# Editing a nanobody against a citrus prolamin-like protein

The target is a prolamin-like domain-containing protein from Citrus, possibly just one domain of it. Its site is mostly helical, with adjoining loops, and mixes hydrophobic and charged side chains.

Target sequence: MLNPMNSHFRRRQLTSIFYKKCTKKMTSDCSENIFVYMFDDVEVNRTCCLELVQMGEACHFALVENVFSSPVYKANANSGLLRSRNLWNQCAILADEYD

Starting nanobody: QVQLVESGGGLVQTGGSLRLSCAASGRTLSTFSVGWFRQAPGKEREFVSSITAGSSTTFYANSVKGRFTISRDNAKNTVYLQMNSLKAEDTAVYYCAAANPFIIYFTDAEDVDYWGQGTQVTVSS

This is the structural model for those sequences.
């Protein structure tokens, strides 16, 4: 069986390029707002909701999954993943209303 | 927007210590991945150390492991780099860098959203 650590390092390089592309689709202010929302009771403002939807669901959940699968944040995965799904649903409804 | 201000650089003898500081103007650093890069003359900017958003997990380049310590003081909105056992090869301009918190393994200059202006560290024999 291959060592997961070796596989992790090589996949990290390839997936890092994808994650970087995703993060470039949002402003720094909105990335911060959305990141904090996953851990705490803060509001995500309308501008950042629209940026999130513009970035797209695939990027959003890829970034979120990467965060909560890491040893750094995995202890918060249950609540963080739930909050992230709820945020996406709220922002998608808001964005549809303004289109 | 984030503006990063470094301080603490200077001239020090081999074996000495320096402590670099990085503060953000008007913004909290606790919600960024923050790190240090350095650039010696004629070389590319290279990763030194980083600390994650929120959790304060740390990463180090092999060349500085055991000698340098990155830390975060949220009360002062400041990230530090304690540099001990300095060597001539540590001579460089040191840059504070901040990155999107979704980038956990913050080791590449391409990951950086905001750079400081840099502070010179010179290690003389």

Residues are numbered sequentially along each chain, not by an antibody scheme. At the start, the binder's CDR1 loop faces target Asp29 and Glu32, CDR2 meets target Phe35, Val72 and Tyr73, and CDR3 lies across the helices.

All structures and binding effects here are computed predictions, so experiments might show something different. Each design is built on and compared with the template, the best sequence so far.

## Design 1

What happens when Gly54Arg adds a long, positive side chain to CDR2?

Prediction: Predicted affinity increases. Glycine makes no lasting contact, whereas arginine lies against target Phe35 and Phe39 and forms a salt bridge with target Asp40. Its hydrocarbon stem and charged tip probably suit an aromatic patch bordered by an acid. The edit enters the template.

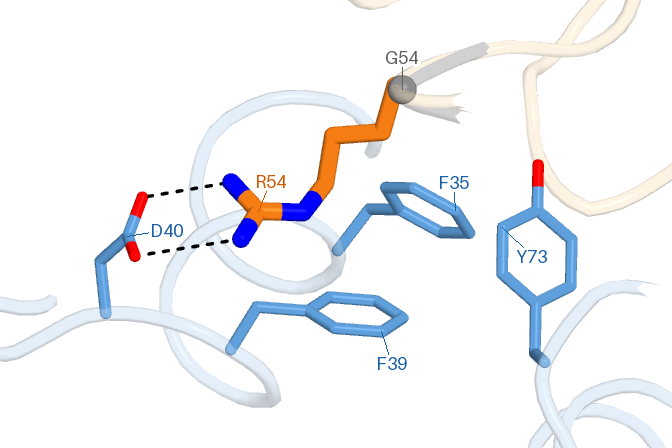
Gly54Arg with target Phe35, Phe39, Asp40 and Tyr73, showing the old residue in gray, the new in orange and the target's in blue. Here and below, any dashes link polar atoms that lie close in one sampled model; only those that persist from model to model count as bonds in the text.

## Design 2

How does the binder respond to Phe102Ile and Tyr105Phe, both in CDR3?

Prediction: Predicted affinity decreases sharply, and the template stays. The variant cannot be placed reliably on the target. In the template, binder Phe102 nestles among target Ser31, Phe35, Met38, Leu63 and Val67, while binder Tyr105 only grazes target Ser70 and Pro71. Losing the ring at 102 is the likelier cause, though the edits are not separated.

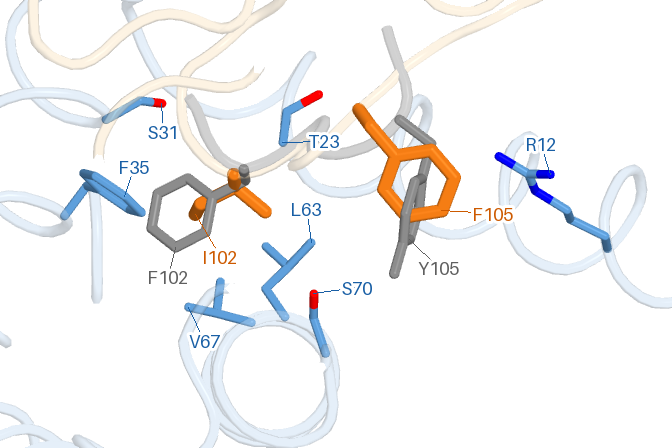
Phe102Ile and Tyr105Phe with target residues including Phe35, Leu63, Val67 and Ser70.

## Design 3

What follows from pairing Arg27His in CDR1 with Ile103Tyr in CDR3?

Prediction: A large decrease in predicted affinity leaves the template unchanged. Binder Arg27 forms salt bridges with target Asp29 and Glu32 and a hydrogen bond to target Ser28, and binder Ile103 rests on target Thr23. The variant docks differently, with neither new residue holding a contact. Lost positive charge, added bulk or both could be responsible.

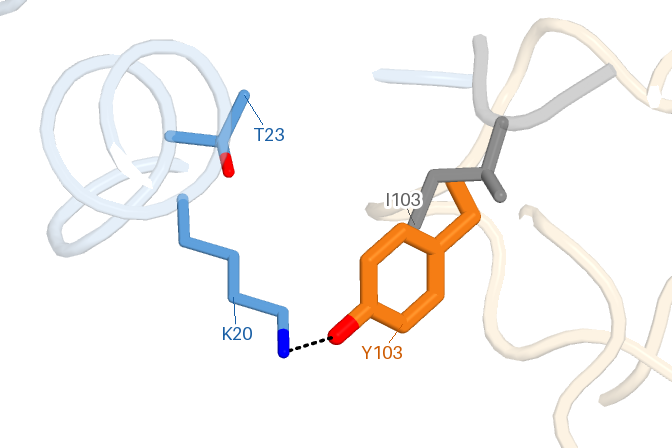
Ile103Tyr with target Lys20 and Thr23.

## Design 4

What do Thr31Lys in CDR1 and Phe102Val in CDR3 do together?

Prediction: They decrease predicted affinity greatly, and neither is kept. In the template, binder Thr31 hydrogen-bonds to target Glu32 and touches target Val36. The variant has no dependable docked structure to compare. Valine may be too small for the hydrophobic pocket that binder Phe102 fills, echoing design 2, but the lysine could also contribute.

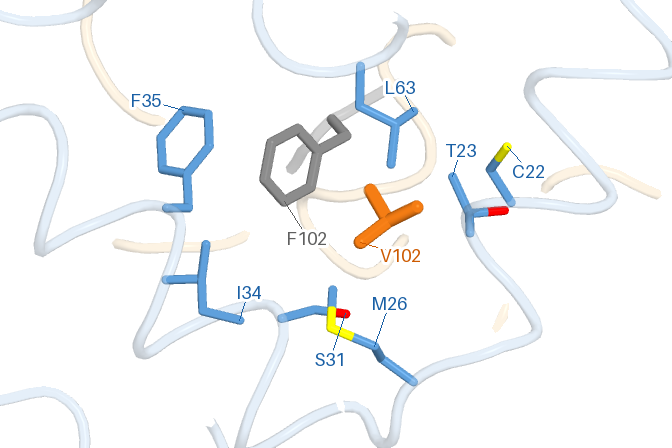
Phe102Val, laid onto the template's pose, with target residues including Ser31, Ile34, Phe35 and Leu63.

## Design 5

How does Arg27Asn in CDR1 fare alongside Ala53Arg in CDR2?

Prediction: Predicted affinity decreases steeply, so the template stands. No trustworthy binding arrangement emerges. Neutral asparagine cannot reproduce binder Arg27's salt bridges to target Asp29 and Glu32. Binder Ala53 sits against target Phe35 with its backbone hydrogen-bonded to target Tyr73, where arginine may lack room. Either edit could explain the loss.

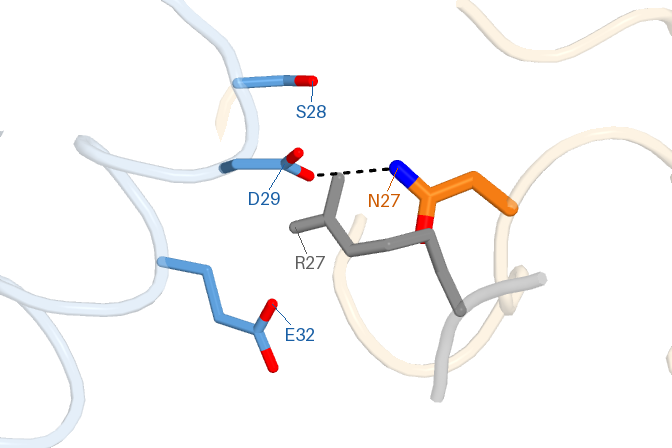
Arg27Asn with target Ser28, Asp29 and Glu32.

## Design 6

Ile104Val shortens a CDR3 side chain by one carbon. What is the effect?

Prediction: The edit increases predicted affinity and joins the template. Valine keeps isoleucine's contacts with target Val67, Val72 and Tyr73. Elsewhere, binder Phe102 gains a backbone hydrogen bond to target Asn66, and binder Asp111 settles against target Lys20. The smaller hydrophobic group may let the loop seat more closely.

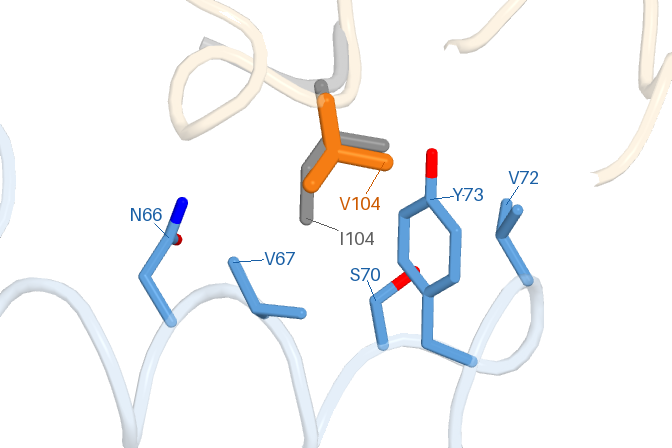
Ile104Val with target Asn66, Val67, Ser70, Val72 and Tyr73.

## Design 7

What if Arg54Thr puts a short, neutral residue in CDR2?

Prediction: Predicted affinity decreases, and arginine stays. Threonine still touches target Phe35 but gives up the contact with target Phe39 and the salt bridge to target Asp40. It seems too short to cover the patch.

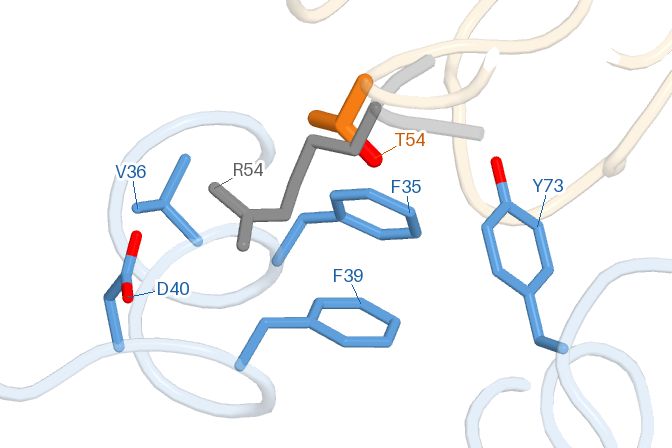
Arg54Thr with target Phe35, Val36, Phe39, Asp40 and Tyr73.

## Design 8

Asp108Trp exchanges a CDR3 acid for a large aromatic group. What results?

Prediction: There is a large decrease in predicted affinity, and the edit is dropped. Binder Asp108 has no persistent contact in this template. Tryptophan meets target Arg12, Ser69, Ser70 and Pro71 and hydrogen-bonds to target Asn66, but the binder now sits differently. The new contacts apparently fail to make up for leaving the earlier arrangement.

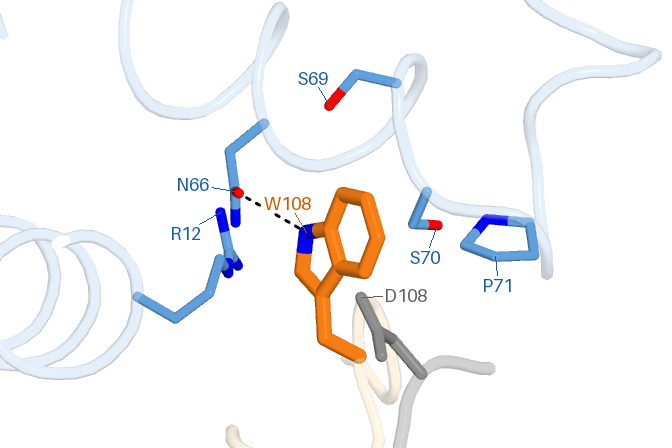
Asp108Trp, with the old binder laid onto the new pose, beside target Arg12, Asn66, Ser69, Ser70 and Pro71.

## Design 9

What does Tyr114Lys do at the end of CDR3?

Prediction: Predicted affinity is about the same, and the template keeps tyrosine. Tyrosine touches and hydrogen-bonds to target Ser28, while lysine finds no stable partner. This suggests the contact contributes little, perhaps because water can replace it.

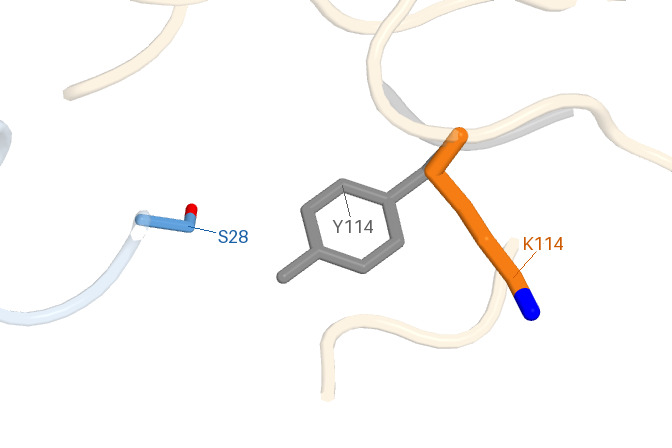
Tyr114Lys with target Ser28.

## Design 10

Leu29Val and Thr31Ser each trim a CDR1 side chain. How does the pair fare?

Prediction: Predicted affinity increases, and both edits pass into the template. Neither residue at binder position 29 holds a target contact. At binder position 31, serine stays against target Glu32 but loses threonine's hydrogen bond to it and the contact with target Val36. Meanwhile, binder Pro101 gains contact with target Glu32. These contacts do not clearly explain the gain, and neither edit can be credited alone.

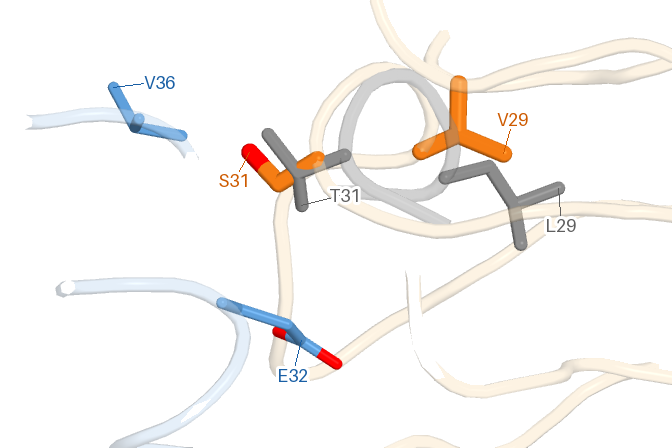
Thr31Ser and Leu29Val with target Glu32 and Val36.

## Design 11

What happens when Val104Thr replaces a methyl group with a hydroxyl in CDR3?

Prediction: The swap decreases predicted affinity, so valine remains. Threonine retains contact with target Val72 and Tyr73 but loses target Val67 and Ser70. Binder Ser55 also leaves target Tyr73, and binder Pro101 leaves target Glu32. Since valine and threonine are similar in shape, polarity against a largely hydrophobic surface is the probable cost.

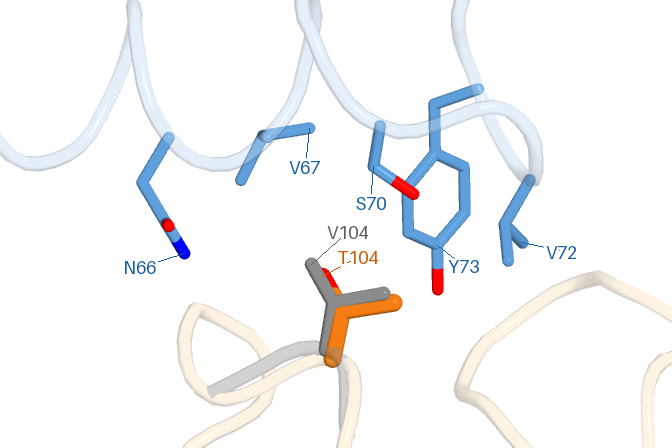
Val104Thr with target Asn66, Val67, Ser70, Val72 and Tyr73.

## Design 12

Arg54Leu makes this CDR2 position hydrophobic. What follows?

Prediction: Predicted affinity holds roughly steady, and arginine is retained. In this template, arginine touches target Phe39 and pairs with target Asp40. Leucine loses the salt bridge but covers target Phe35, Val36 and Phe39, while binder Val104 loses target Ser70. Broader hydrophobic contact appears to compensate for the missing charge.

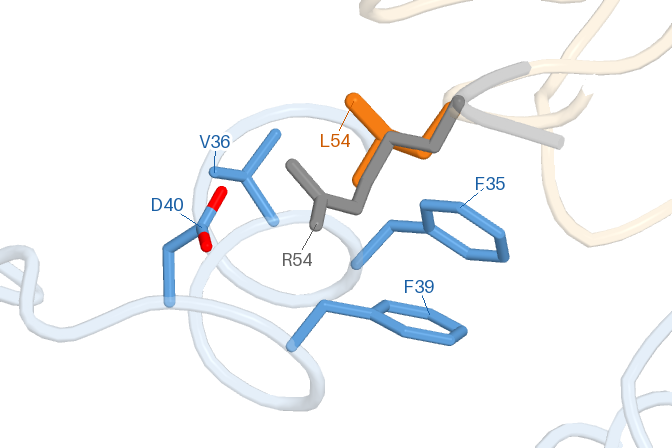
Arg54Leu with target Phe35, Val36, Phe39 and Asp40.

## Design 13

What comes of the neighbouring CDR2 edits Arg54Ile and Ser55Gly?

Prediction: Predicted affinity decreases, and the pair is set aside. Isoleucine contacts target Phe35, Phe39 and Tyr73, with a backbone hydrogen bond to the last, but cannot pair with target Asp40. Glycine loses serine's contact with target Tyr73. Farther away, binder Ile103 gains target Tyr19, while packing against target Glu32 and Lys20 is reduced. Isoleucine's branching near the backbone or glycine's flexibility might shift the fit.

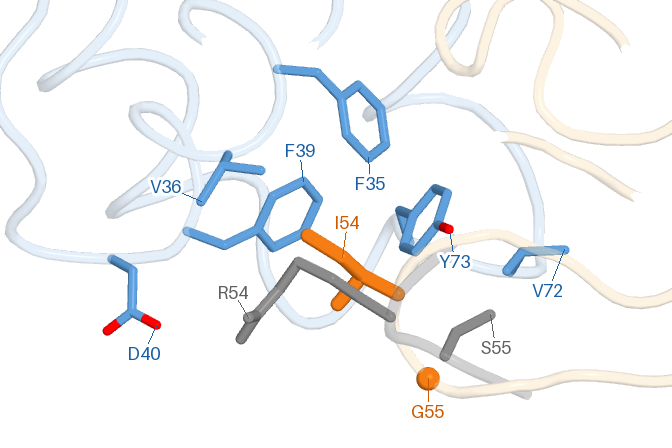
Arg54Ile and Ser55Gly with target residues including Phe35, Phe39, Asp40 and Tyr73.

## Design 14

How does the binder respond to Arg54Pro in CDR2?

Prediction: Predicted affinity decreases greatly, leaving the template as it is. Proline touches target Phe35 and Tyr73 instead of target Phe39 and Asp40. Binder Thr52 loses target Val72, and binder Ala53 loses target Phe35. Proline's constrained backbone probably distorts the loop, outweighing a new hydrogen bond from binder Ser55 to target Tyr73 and contact between binder Ile103 and target Tyr19.

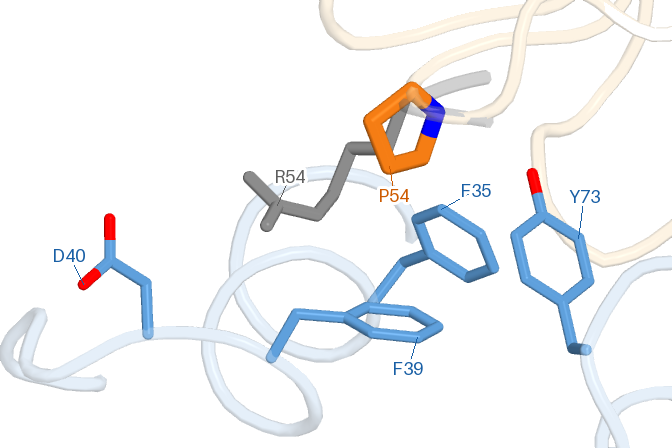
Arg54Pro with target Phe35, Phe39, Asp40 and Tyr73.

## Design 15

Phe59Ala removes a ring from CDR2. What is the effect?

Prediction: Little changes in predicted affinity, and the edit is not adopted. Phenylalanine only brushes target Val72, and alanine makes no lasting contact. Binder Ile103 gains a backbone hydrogen bond to target Asn66 and binder Tyr105 meets target Val72, while binder Ser55 and Val104 lose target Tyr73 and Ser70, respectively. These shifts may cancel out.

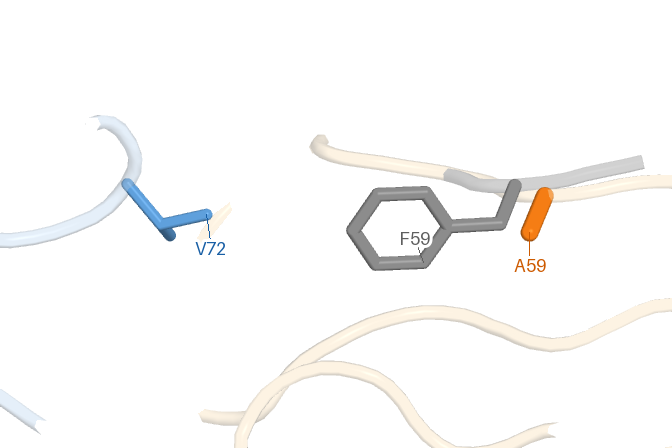
Phe59Ala with target Val72.

## Design 16

What if Asn100Arg brings a longer, charged residue into CDR3?

Prediction: Predicted affinity decreases sharply, and asparagine stays. Asparagine rests on target Thr23 and hydrogen-bonds to target Ser31. Arginine instead bonds to the backbone of target Thr23 and Met26, and touches target Thr23, Ser28 and Ser31. Polar links also form elsewhere, to target Glu32 and Lys20, but binder Phe102 loses target Ile34 and Asn66, and binder Arg27 lies less snugly against target Glu32. The extra bulk plausibly disturbs more valuable contacts than it adds.

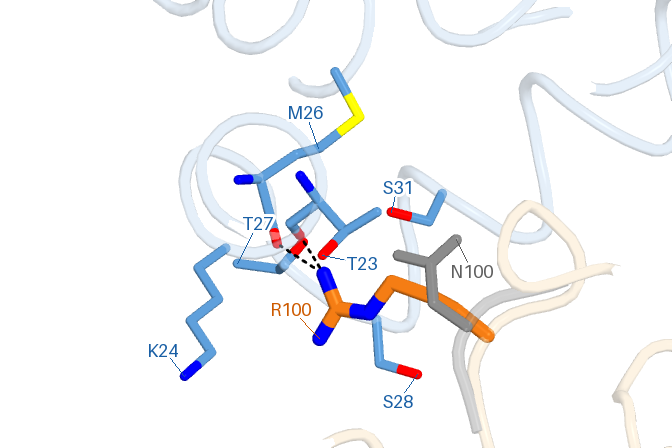
Asn100Arg with target residues including Thr23, Met26, Ser28 and Ser31.

## Design 17

What does Thr52Ser do by removing a methyl group from CDR2?

Prediction: It leaves predicted affinity essentially level, and the template keeps threonine. Threonine presses on target Val72, whereas serine just skims target Val72 and Tyr73. Binder Ser55 also loses target Tyr73. These contacts seem individually minor.

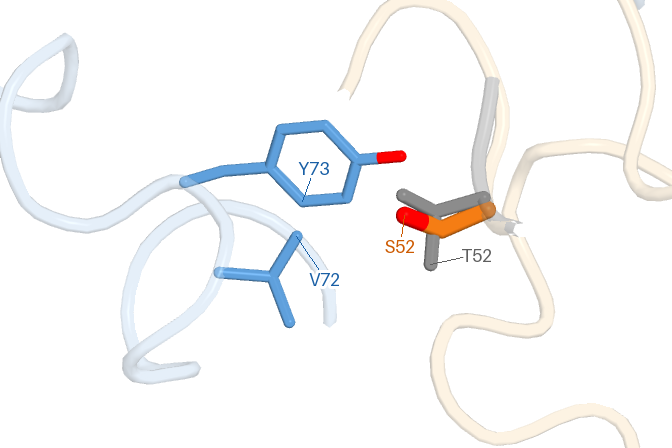
Thr52Ser with target Val72 and Tyr73.

## Design 18

Phe59Tyr adds a hydroxyl to a CDR2 ring. What results?

Prediction: Predicted affinity is about unchanged, and phenylalanine stays. Either ring makes only glancing contact with target Val72. Binder Ser55 loses target Tyr73 and binder Phe102 loses target Ile34, without evident cost. Together with design 15, this suggests binder position 59 is peripheral.

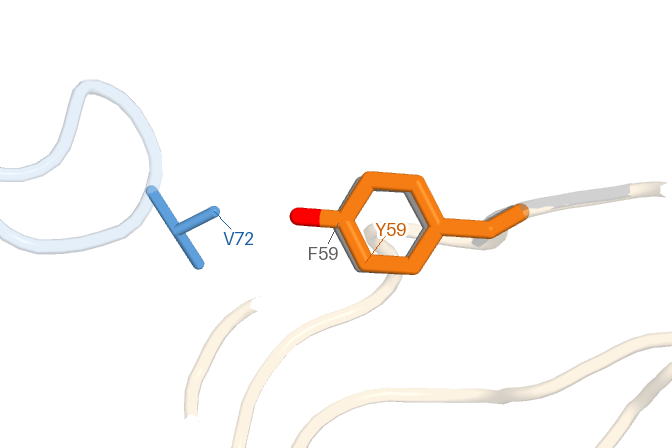
Phe59Tyr with target Val72.

## What this target wants from a binder

Design 10 is the best overall. It carries Leu29Val, Thr31Ser, Gly54Arg and Ile104Val, with a large increase in predicted affinity over the start.

Final nanobody: QVQLVESGGGLVQTGGSLRLSCAASGRTVSSFSVGWFRQAPGKEREFVSSITARSSTTFYANSVKGRFTISRDNAKNTVYLQMNSLKAEDTAVYYCAAANPFIVYFTDAEDVDYWGQGTQVTVSS

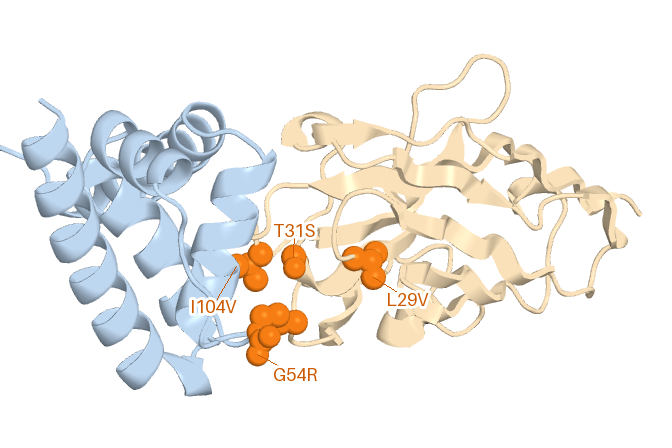
The whole final complex, with the target pale blue, the binder pale orange and side chains that differ from the start as orange spheres.

The predictions favor a hydrophobic centre in CDR3. Binder Phe102 fills the pocket around target Phe35, Met38, Leu63 and Val67, and both designs that shrink it fare badly, although each carries another edit. Binder position 104 suits a small nonpolar residue, with valine ahead of isoleucine and threonine. At binder position 100, compact, hydrogen-bonding asparagine is strongly preferred to arginine.

In CDR2, the predictions favor arginine or leucine at position 54, reaching target Phe39 and adding either a salt bridge to target Asp40 or wider hydrophobic contact. In CDR1, they favor Val29 with Ser31, and keeping Arg27 opposite target Asp29 and Glu32, though all this evidence comes from paired edits.

Binder positions 52, 59 and 114 tolerate the replacements tried. The changes to avoid in the binder are proline or threonine at 54, a hydroxyl at 104, and arginine at 100 or tryptophan at 108, both of which make new contacts yet sharply decrease predicted affinity.